The binder covers a patch on a DUF6924 domain-containing protein from Aliiroseovarius where helices and loops meet, presenting hydrophobic side chains among polar ones.

Target sequence: MEDTTPFVRTDFSDSSKWKALLEEVSTENEMGFRAFVEPISDSRFDSADPVDVAHEYADAVVVFVVDVHTIQTGEVLCLNGEAPTEQIRAKAKDLWVVENNLSIGNLLFDELVEQVGEDGVLQSLEL

The binder is a nanobody that meets this surface with its three CDR loops and part of its framework.

Starting sequence: DVQLQESGGGLVQAGGSLRLSCAASGSTFKLFGMGWWRQAPGKEREFVARIMGGVDIALADSVKGRFTISIDSAENTLALQMNRLKPEDTAVYYCFAFSIRFYWGQGTQVTVSS

Computed backbone of the complex, before any changes:
């Protein structure tokens, strides 16, 4: 079983932004960390409800969705694979925090929820 | 919570060596990794090295071939062996540890004289 997380496109209005976001999350930062994602750009998901998307990937611990909000802000939607109505946003530069910690079982999704601000976005690592 | 204590800094001649140590204590069981950053006067902090899972190592290009990072997981002690030191390596070196949060030590000064 591969250790990659679904990274699912639901906004098809800007392919350049999609590719740039995918490159950003997949590129090692200066500490050598990156998210390990499976990119999914299938037009059947165009404007799909992210909960329905997560149900198609029920074996995943977390599902990432790139929607219109992501295209506008760089904030990726992260859905708990076991309970997809539980959701947070994370900036592309911080997606490795979500992916790595959940994939290796270091944290539970609920523990990540505790780290979001009032706007629902995962607080960036300080310094 | 995790507490970090650095040691081993000091003054050394160019071309010399130093070994920094960082002891981690407290709730260390959730740590994903540990590493080193440095900050020279008037400059932004610069990543130096990190080790993840005890075996996955990344080093900044500026220190590859000269610095070695290792960890004693039984004692939660991180080491940075710094060889062939240059004046440009002069900085405060900060130990860090991380999971979802970063934990920082207070820093240890390394001064490399020409």
């Amino acid at each position: 079983m591969e250790d990659t997380t679904p990274f699912v496109r639901t906004d098809f209005s800007d392919s350049s932004k999609w590719k740039a976001l995918l490159e950003e999350v997949s590129t090692e930062n200066e500490m050598g960390f990156r998210a390990f994602v499976e990119p999914i750009s299938d037009s059947r998901f165009d404007s799909a409800d992210p909960v329905d998307v997560a149900h198609e990937y029920a074996d995943a611990v977390v599902v990432f969705v790139v929607d219109v909000h992501t295209i506008q802000t760089g904030e990726v939607l992260c859905l708990n694979g076991e309970a997809p109505t539980e959701q947070i946003r994370a900036k592309a530069k911080d997606l490795w925090v979500v992916e790595n910690n959940l994939s290796i079982g270091n944290l539970l999704f609920d523990e990540l929820v505790e780290q979001v601000g009032e706007d629902g976005v995962l607080q960036s690592l300080e310094l | 919570d995790v507490q970090l204590q650095e040691s081993g800094g000091g003054l050394v001649q160019a071309g010399g060596s130093l070994r920094l140590s960082c002891a981690a204590s407290g709730s260390t069981f959730k740590l994903f990794g540990m590493g080193w950053w440095r900050q020279a006067p008037g400059k932004e902090r610069e990543f130096v090295a990190r080790i993840m899972g005890g075996v996955d190592i990344a080093l900044a290009d500026s220190v590859k071939g000269r610095f070695t990072i290792s960890i004693d997981s039984a004692e939660n002690t991180l080491a940075l062996q710094m060889n062939r030191l240059k004046p440009e390596d002069t900085a405060v070196y900060y130990c860090f540890a991380f999971s979802i949060r970063f934990y920082w030590g207070q820093g240890t000064q390394v001064t490399v004289s020409s």

All structures and outcomes here are computed rather than measured, with binding judged from the modelled interfaces. Residues are numbered sequentially along each chain, not by an antibody scheme. Each variant is built on the best design so far, called the template.

## Ala58→Tyr

Against the starting template, Ala58→Tyr is predicted to win on binding. Alanine at this CDR2 position only grazes the target's Met31, whereas tyrosine rests against both Met31 and Gly32. The ring probably covers loop surface that a methyl group cannot reach. Tyr58 joins the template.

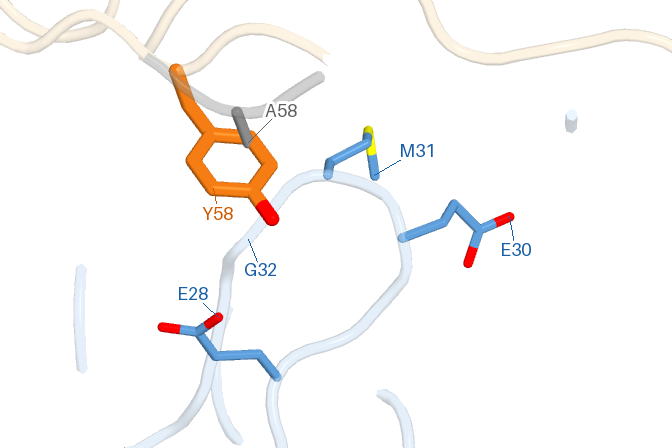
Ala58→Tyr, with the old side chain in gray, the new one in orange, and target residues Glu28, Glu30, Met31 and Gly32 in blue. Here and below, any dashes link polar atoms that lie close in one sampled model; the text counts only contacts that most of the models share.

## Arg101→Tyr

With Arg101→Tyr in CDR3, the modelled complex appears about as stable as the template. Arginine skims the target's Gln115 and Leu125. Tyrosine lies against Gln115 and hydrogen-bonds to it, but the binder's Phe98 loses contact with the target's Trp96. Gain and loss may cancel, and Arg101 stays.

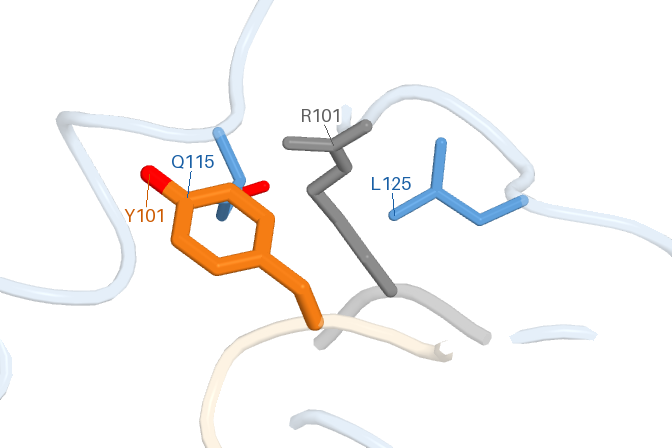
Arg101→Tyr beside the target's Gln115 and Leu125.

## Phe98→Val

Phe98→Val enhances predicted binding. Both side chains at this CDR3 position touch the target's Phe33 and Trp96, while the binder's Arg50 gains a hydrogen bond to the backbone of target Gly32. The smaller valine may keep the useful hydrophobic contacts while letting its neighbours settle. Val98 is carried forward.

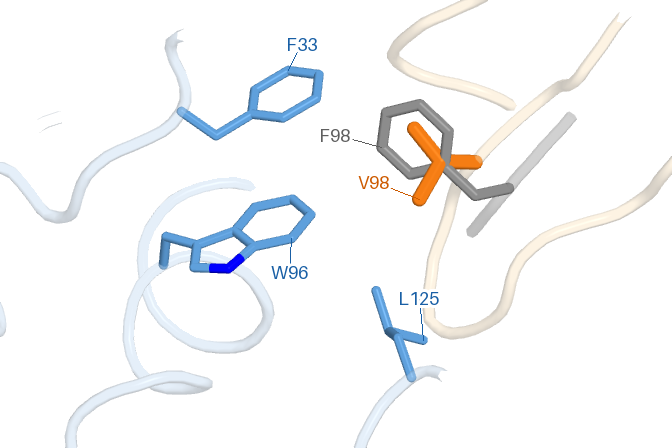
Phe98→Val with the target's Phe33, Trp96 and Leu125.

## Tyr58→His and Ile100→Leu

Together, Tyr58→His and Ile100→Leu are predicted to lose heavily to the template. In CDR2, histidine still meets the target's Gly32 but gives up Met31. In CDR3, leucine keeps the target's Leu107 and Gln115 and trades Val97 for Leu112. Elsewhere, binder Trp37 leaves target Glu30, though binder Lys30 and Arg50 gain contacts.

Poorer coverage of Met31 or leucine's different branching could be responsible, and this variant cannot separate them. Neither mutation is kept.

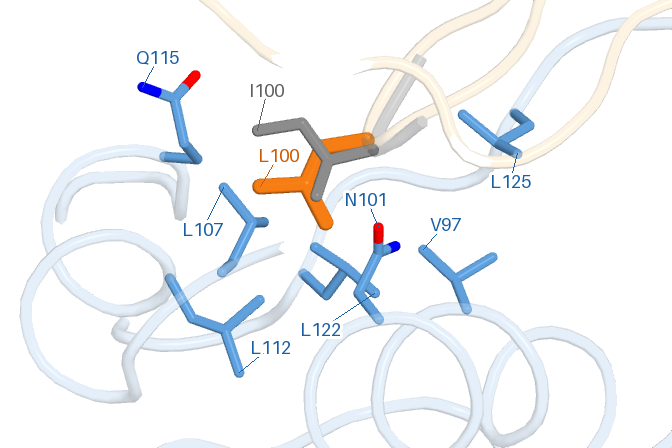
Ile100→Leu among target residues including Val97, Leu107, Leu112 and Gln115.

## Ile100→Val and Phe102→Ile

Carrying Ile100→Val and Phe102→Ile, both in CDR3, the modelled complex appears more stable than the template. Valine retains the target's Val97, Leu107 and Gln115 and adds Leu112. Position 102 shifts from the target's Met31, Leu125 and Leu127 to Glu126. Binder Lys30 also reaches target Leu107, while binder Trp37 loses target Leu127.

Smaller hydrophobic side chains may seat the loop more comfortably, though this variant alone credits neither mutation. Both enter the template.

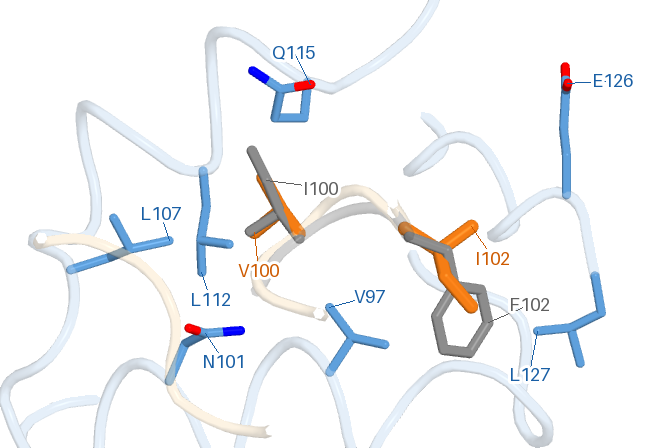
Ile100→Val and Phe102→Ile with target residues including Val97, Leu107, Leu112, Gln115, Glu126 and Leu127.

## Arg101→Leu

Arg101→Leu leaves predicted binding about the same. Leucine rests on the target's Gln115, which arginine only brushes. As with tyrosine, closer contact brings no clear benefit, suggesting that this CDR3 position is peripheral. The template is unchanged.

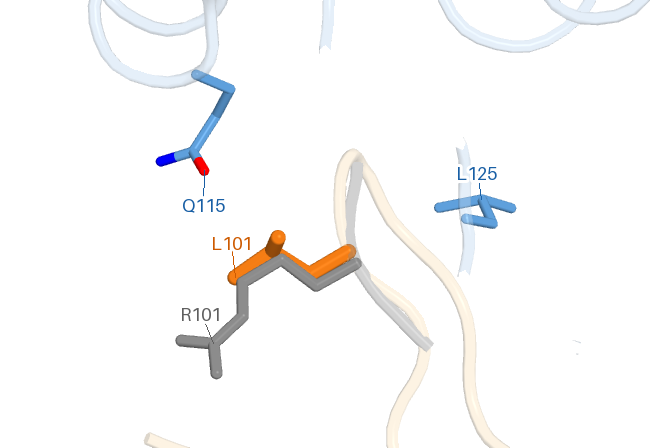
Arg101→Leu near the target's Gln115 and Leu125.

## Phe32→Leu

Against the template, Phe32→Leu is expected to win on binding. This CDR1 residue lets go of the target's Phe33 but stays against the helical residues Trp96, Asn100, Asn101 and Ile104. Binder Lys30 also loses target Leu107. These losses do not explain the improvement, though leucine may fit the helix more easily than a rigid ring. Leu32 is adopted.

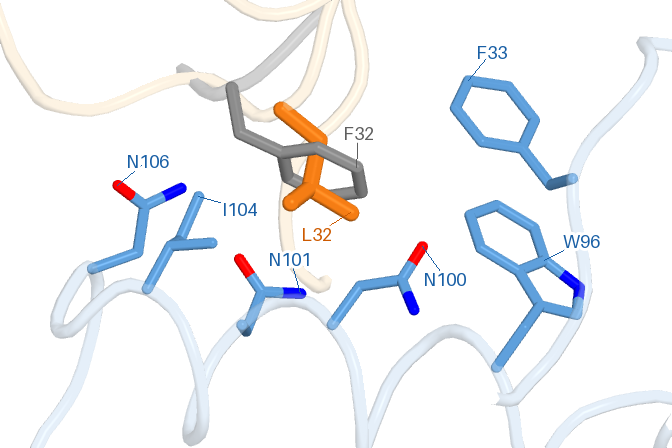
Phe32→Leu with the target's Phe33, Trp96, Asn100, Asn101, Ile104 and Asn106.

## Arg50→Leu

With Arg50→Leu in CDR2, the modelled complex appears far less stable than the template. Arginine hydrogen-bonds to the backbone of the target's Met31 and Gly32 and lies against Phe33. Leucine touches Met31 and Phe33, but its side chain cannot donate hydrogen bonds.

The binder's Phe47 and Tyr58 also lose contacts with that loop, and its Trp104 loses a hydrogen bond to the backbone of target Glu126. Arginine seems to be an anchor that added CDR3 packing cannot replace, and it stays.

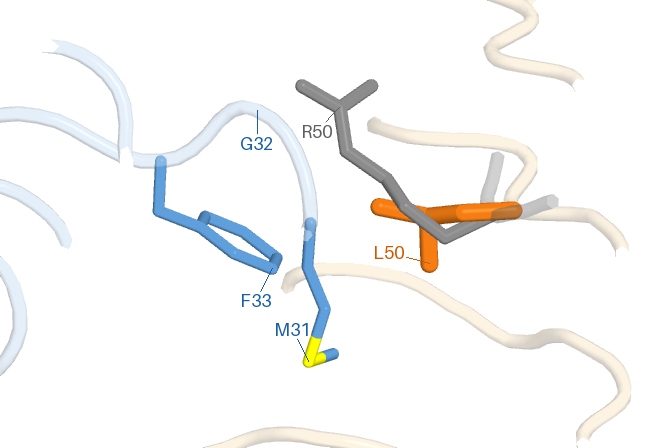
Arg50→Leu beside the target's Met31, Gly32 and Phe33.

## Leu31→Val

Leu31→Val roughly preserves predicted binding. Either side chain at this CDR1 position scarcely reaches the target's Asn106. The binder's framework Arg45 gains packing and a hydrogen bond to the backbone at target Leu127, without evident benefit. The template keeps Leu31.

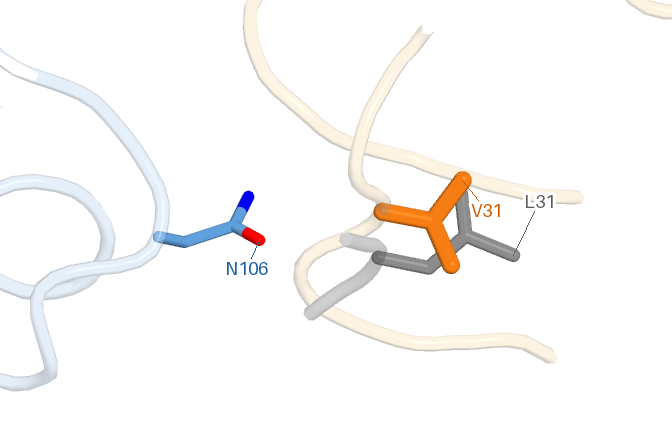
Leu31→Val near the target's Asn106.

## Arg50→Tyr

Arg50→Tyr is predicted to lose to the template by a wide margin. Tyrosine maintains contact with the target's Phe33, but the hydrogen bonds to Met31 and Gly32 disappear. The binder's Trp37, Phe47 and Tyr58 also lose contacts with this loop, despite gains in CDR1 and CDR3.

Both an aliphatic and an aromatic replacement fall short, which points to arginine's backbone hydrogen bonds as the important feature. Arg50 is retained.

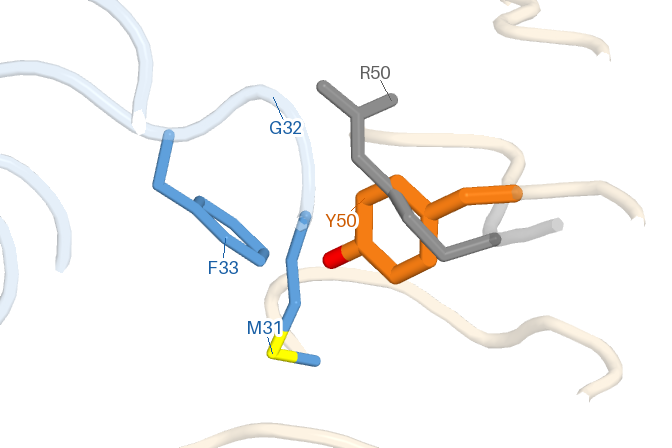
Arg50→Tyr with the target's Met31, Gly32 and Phe33.

## Ser99→Gln

Carrying Ser99→Gln, the computed complex appears about as stable as the template. This CDR3 residue hydrogen-bonds to the target's Asn101 through its own backbone, both before and after, which probably explains why the swap matters little. Ser99 stays.

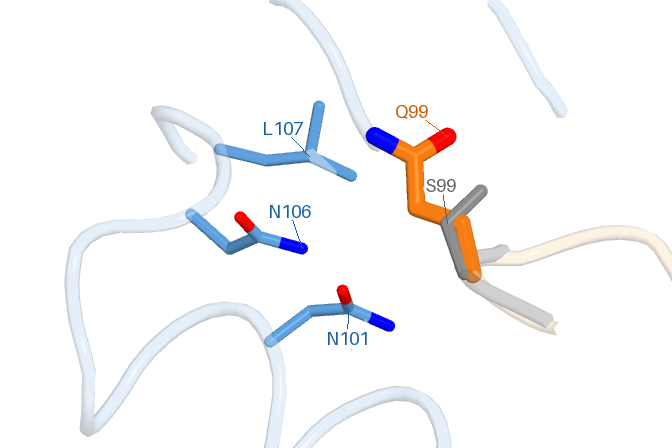
Ser99→Gln beside the target's Asn101, Asn106 and Leu107.

## Phe96→Trp and Ser99→Phe

Combining Phe96→Trp and Ser99→Phe in CDR3 sharply diminishes predicted binding. The new tryptophan keeps the target's Met31 and adds Phe33. The new phenylalanine keeps the backbone hydrogen bond and presses against the target's Asn101, Asn106 and Leu107.

Other contacts rearrange, with losses including binder Trp37 on target Glu30, binder Val100 on target Leu107, and the hydrogen bond from binder Trp104 to target Glu126. The extra bulk may disturb the fit, though neither mutation can be blamed alone. Both are dropped.

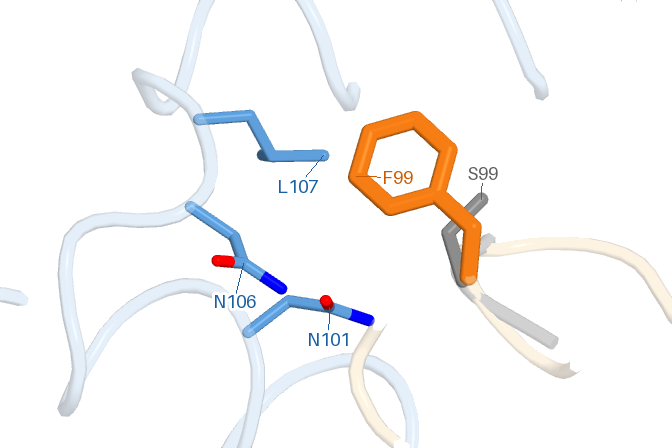
Ser99→Phe with the target's Asn101, Asn106 and Leu107.

## Ile102→Arg

Against the template, Ile102→Arg is expected to lose badly on binding. Isoleucine at this CDR3 position sits against the target's Leu125 and Glu126. Arginine meets Met31 and Leu127 instead, and binder Trp104 loses its hydrogen bond to the Glu126 backbone. A long, charged side chain probably suits these hydrophobic neighbours poorly. Ile102 remains.

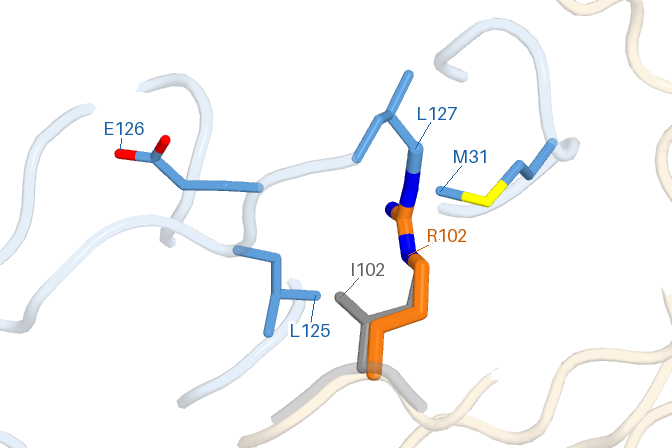
Ile102→Arg among the target's Met31, Leu125, Glu126 and Leu127.

## Leu32→Asp

With Leu32→Asp in CDR1, the modelled complex appears less stable than the template. Aspartate hydrogen-bonds to the target's Asn101 and Asn106 but gives up leucine's packing against Trp96, Asn100, Asn101 and Ile104. The new bonds probably cannot repay the lost hydrophobic contact and the cost of stripping water from a charge. Leu32 is kept.

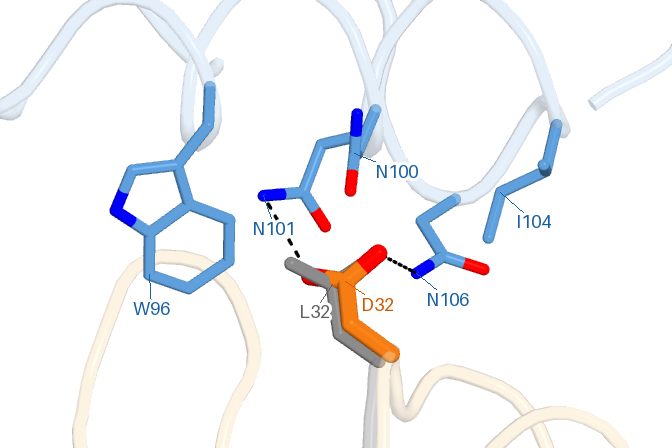
Leu32→Asp with the target's Trp96, Asn100, Asn101, Ile104 and Asn106.

## Val100→Ile

Val100→Ile leaves predicted binding essentially unchanged. Both residues touch the target's Val97, Leu107 and Gln115. Because this restores the original CDR3 residue at no clear cost, the earlier paired improvement probably owes more to Phe102→Ile. Val100 stays.

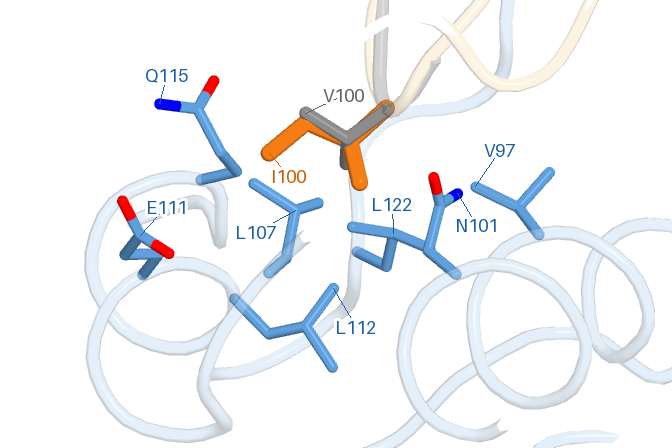
Val100→Ile among target residues including Val97, Leu107 and Gln115.

## What the predictions favor

The best design carries Phe32→Leu, Ala58→Tyr, Phe98→Val, Ile100→Val and Phe102→Ile. It is predicted to bind far better than the starting nanobody, and its interface is modelled with confidence.

Final sequence: DVQLQESGGGLVQAGGSLRLSCAASGSTFKLLGMGWWRQAPGKEREFVARIMGGVDIYLADSVKGRFTISIDSAENTLALQMNRLKPEDTAVYYCFAVSVRIYWGQGTQVTVSS

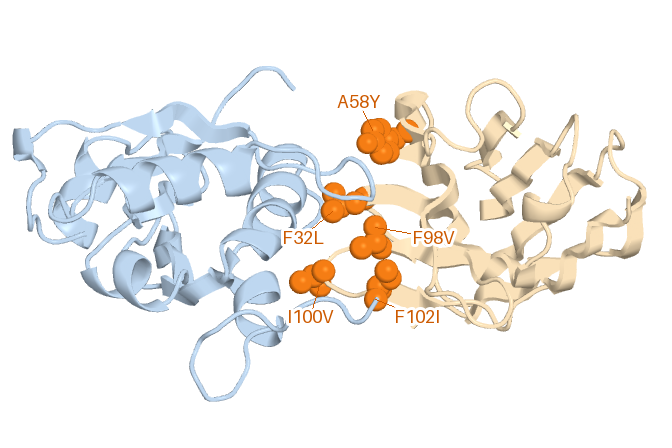
The final complex, with the target in pale blue, the binder in pale orange, and side chains that differ from the start as orange spheres.

At the target's Glu30–Phe33 loop, the predictions favor arginine at binder position 50 to hydrogen-bond to the backbone, and tyrosine at 58 to cover Met31 and Gly32. The binder's Trp37, Phe47, Met52 and Phe96 complete this packing, although none is varied alone.

Across the target's helices and C-terminal tail, they favor compact aliphatic side chains on the binder: leucine at 32, valine at 98, valine or isoleucine at 100, and isoleucine at 102. The binder's Ser99 backbone and Trp104 add hydrogen bonds, while its positions 31 and 101 tolerate the replacements tried without gaining from them.

The predictions argue against removing Arg50's hydrogen bonds, placing a charge at 32 or 102, enlarging 96 and 99 together, or pairing His58 with Leu100. Overall, they favor a firm hold on the target's loop backbone, with modestly sized hydrophobic side chains across the neighbouring surface.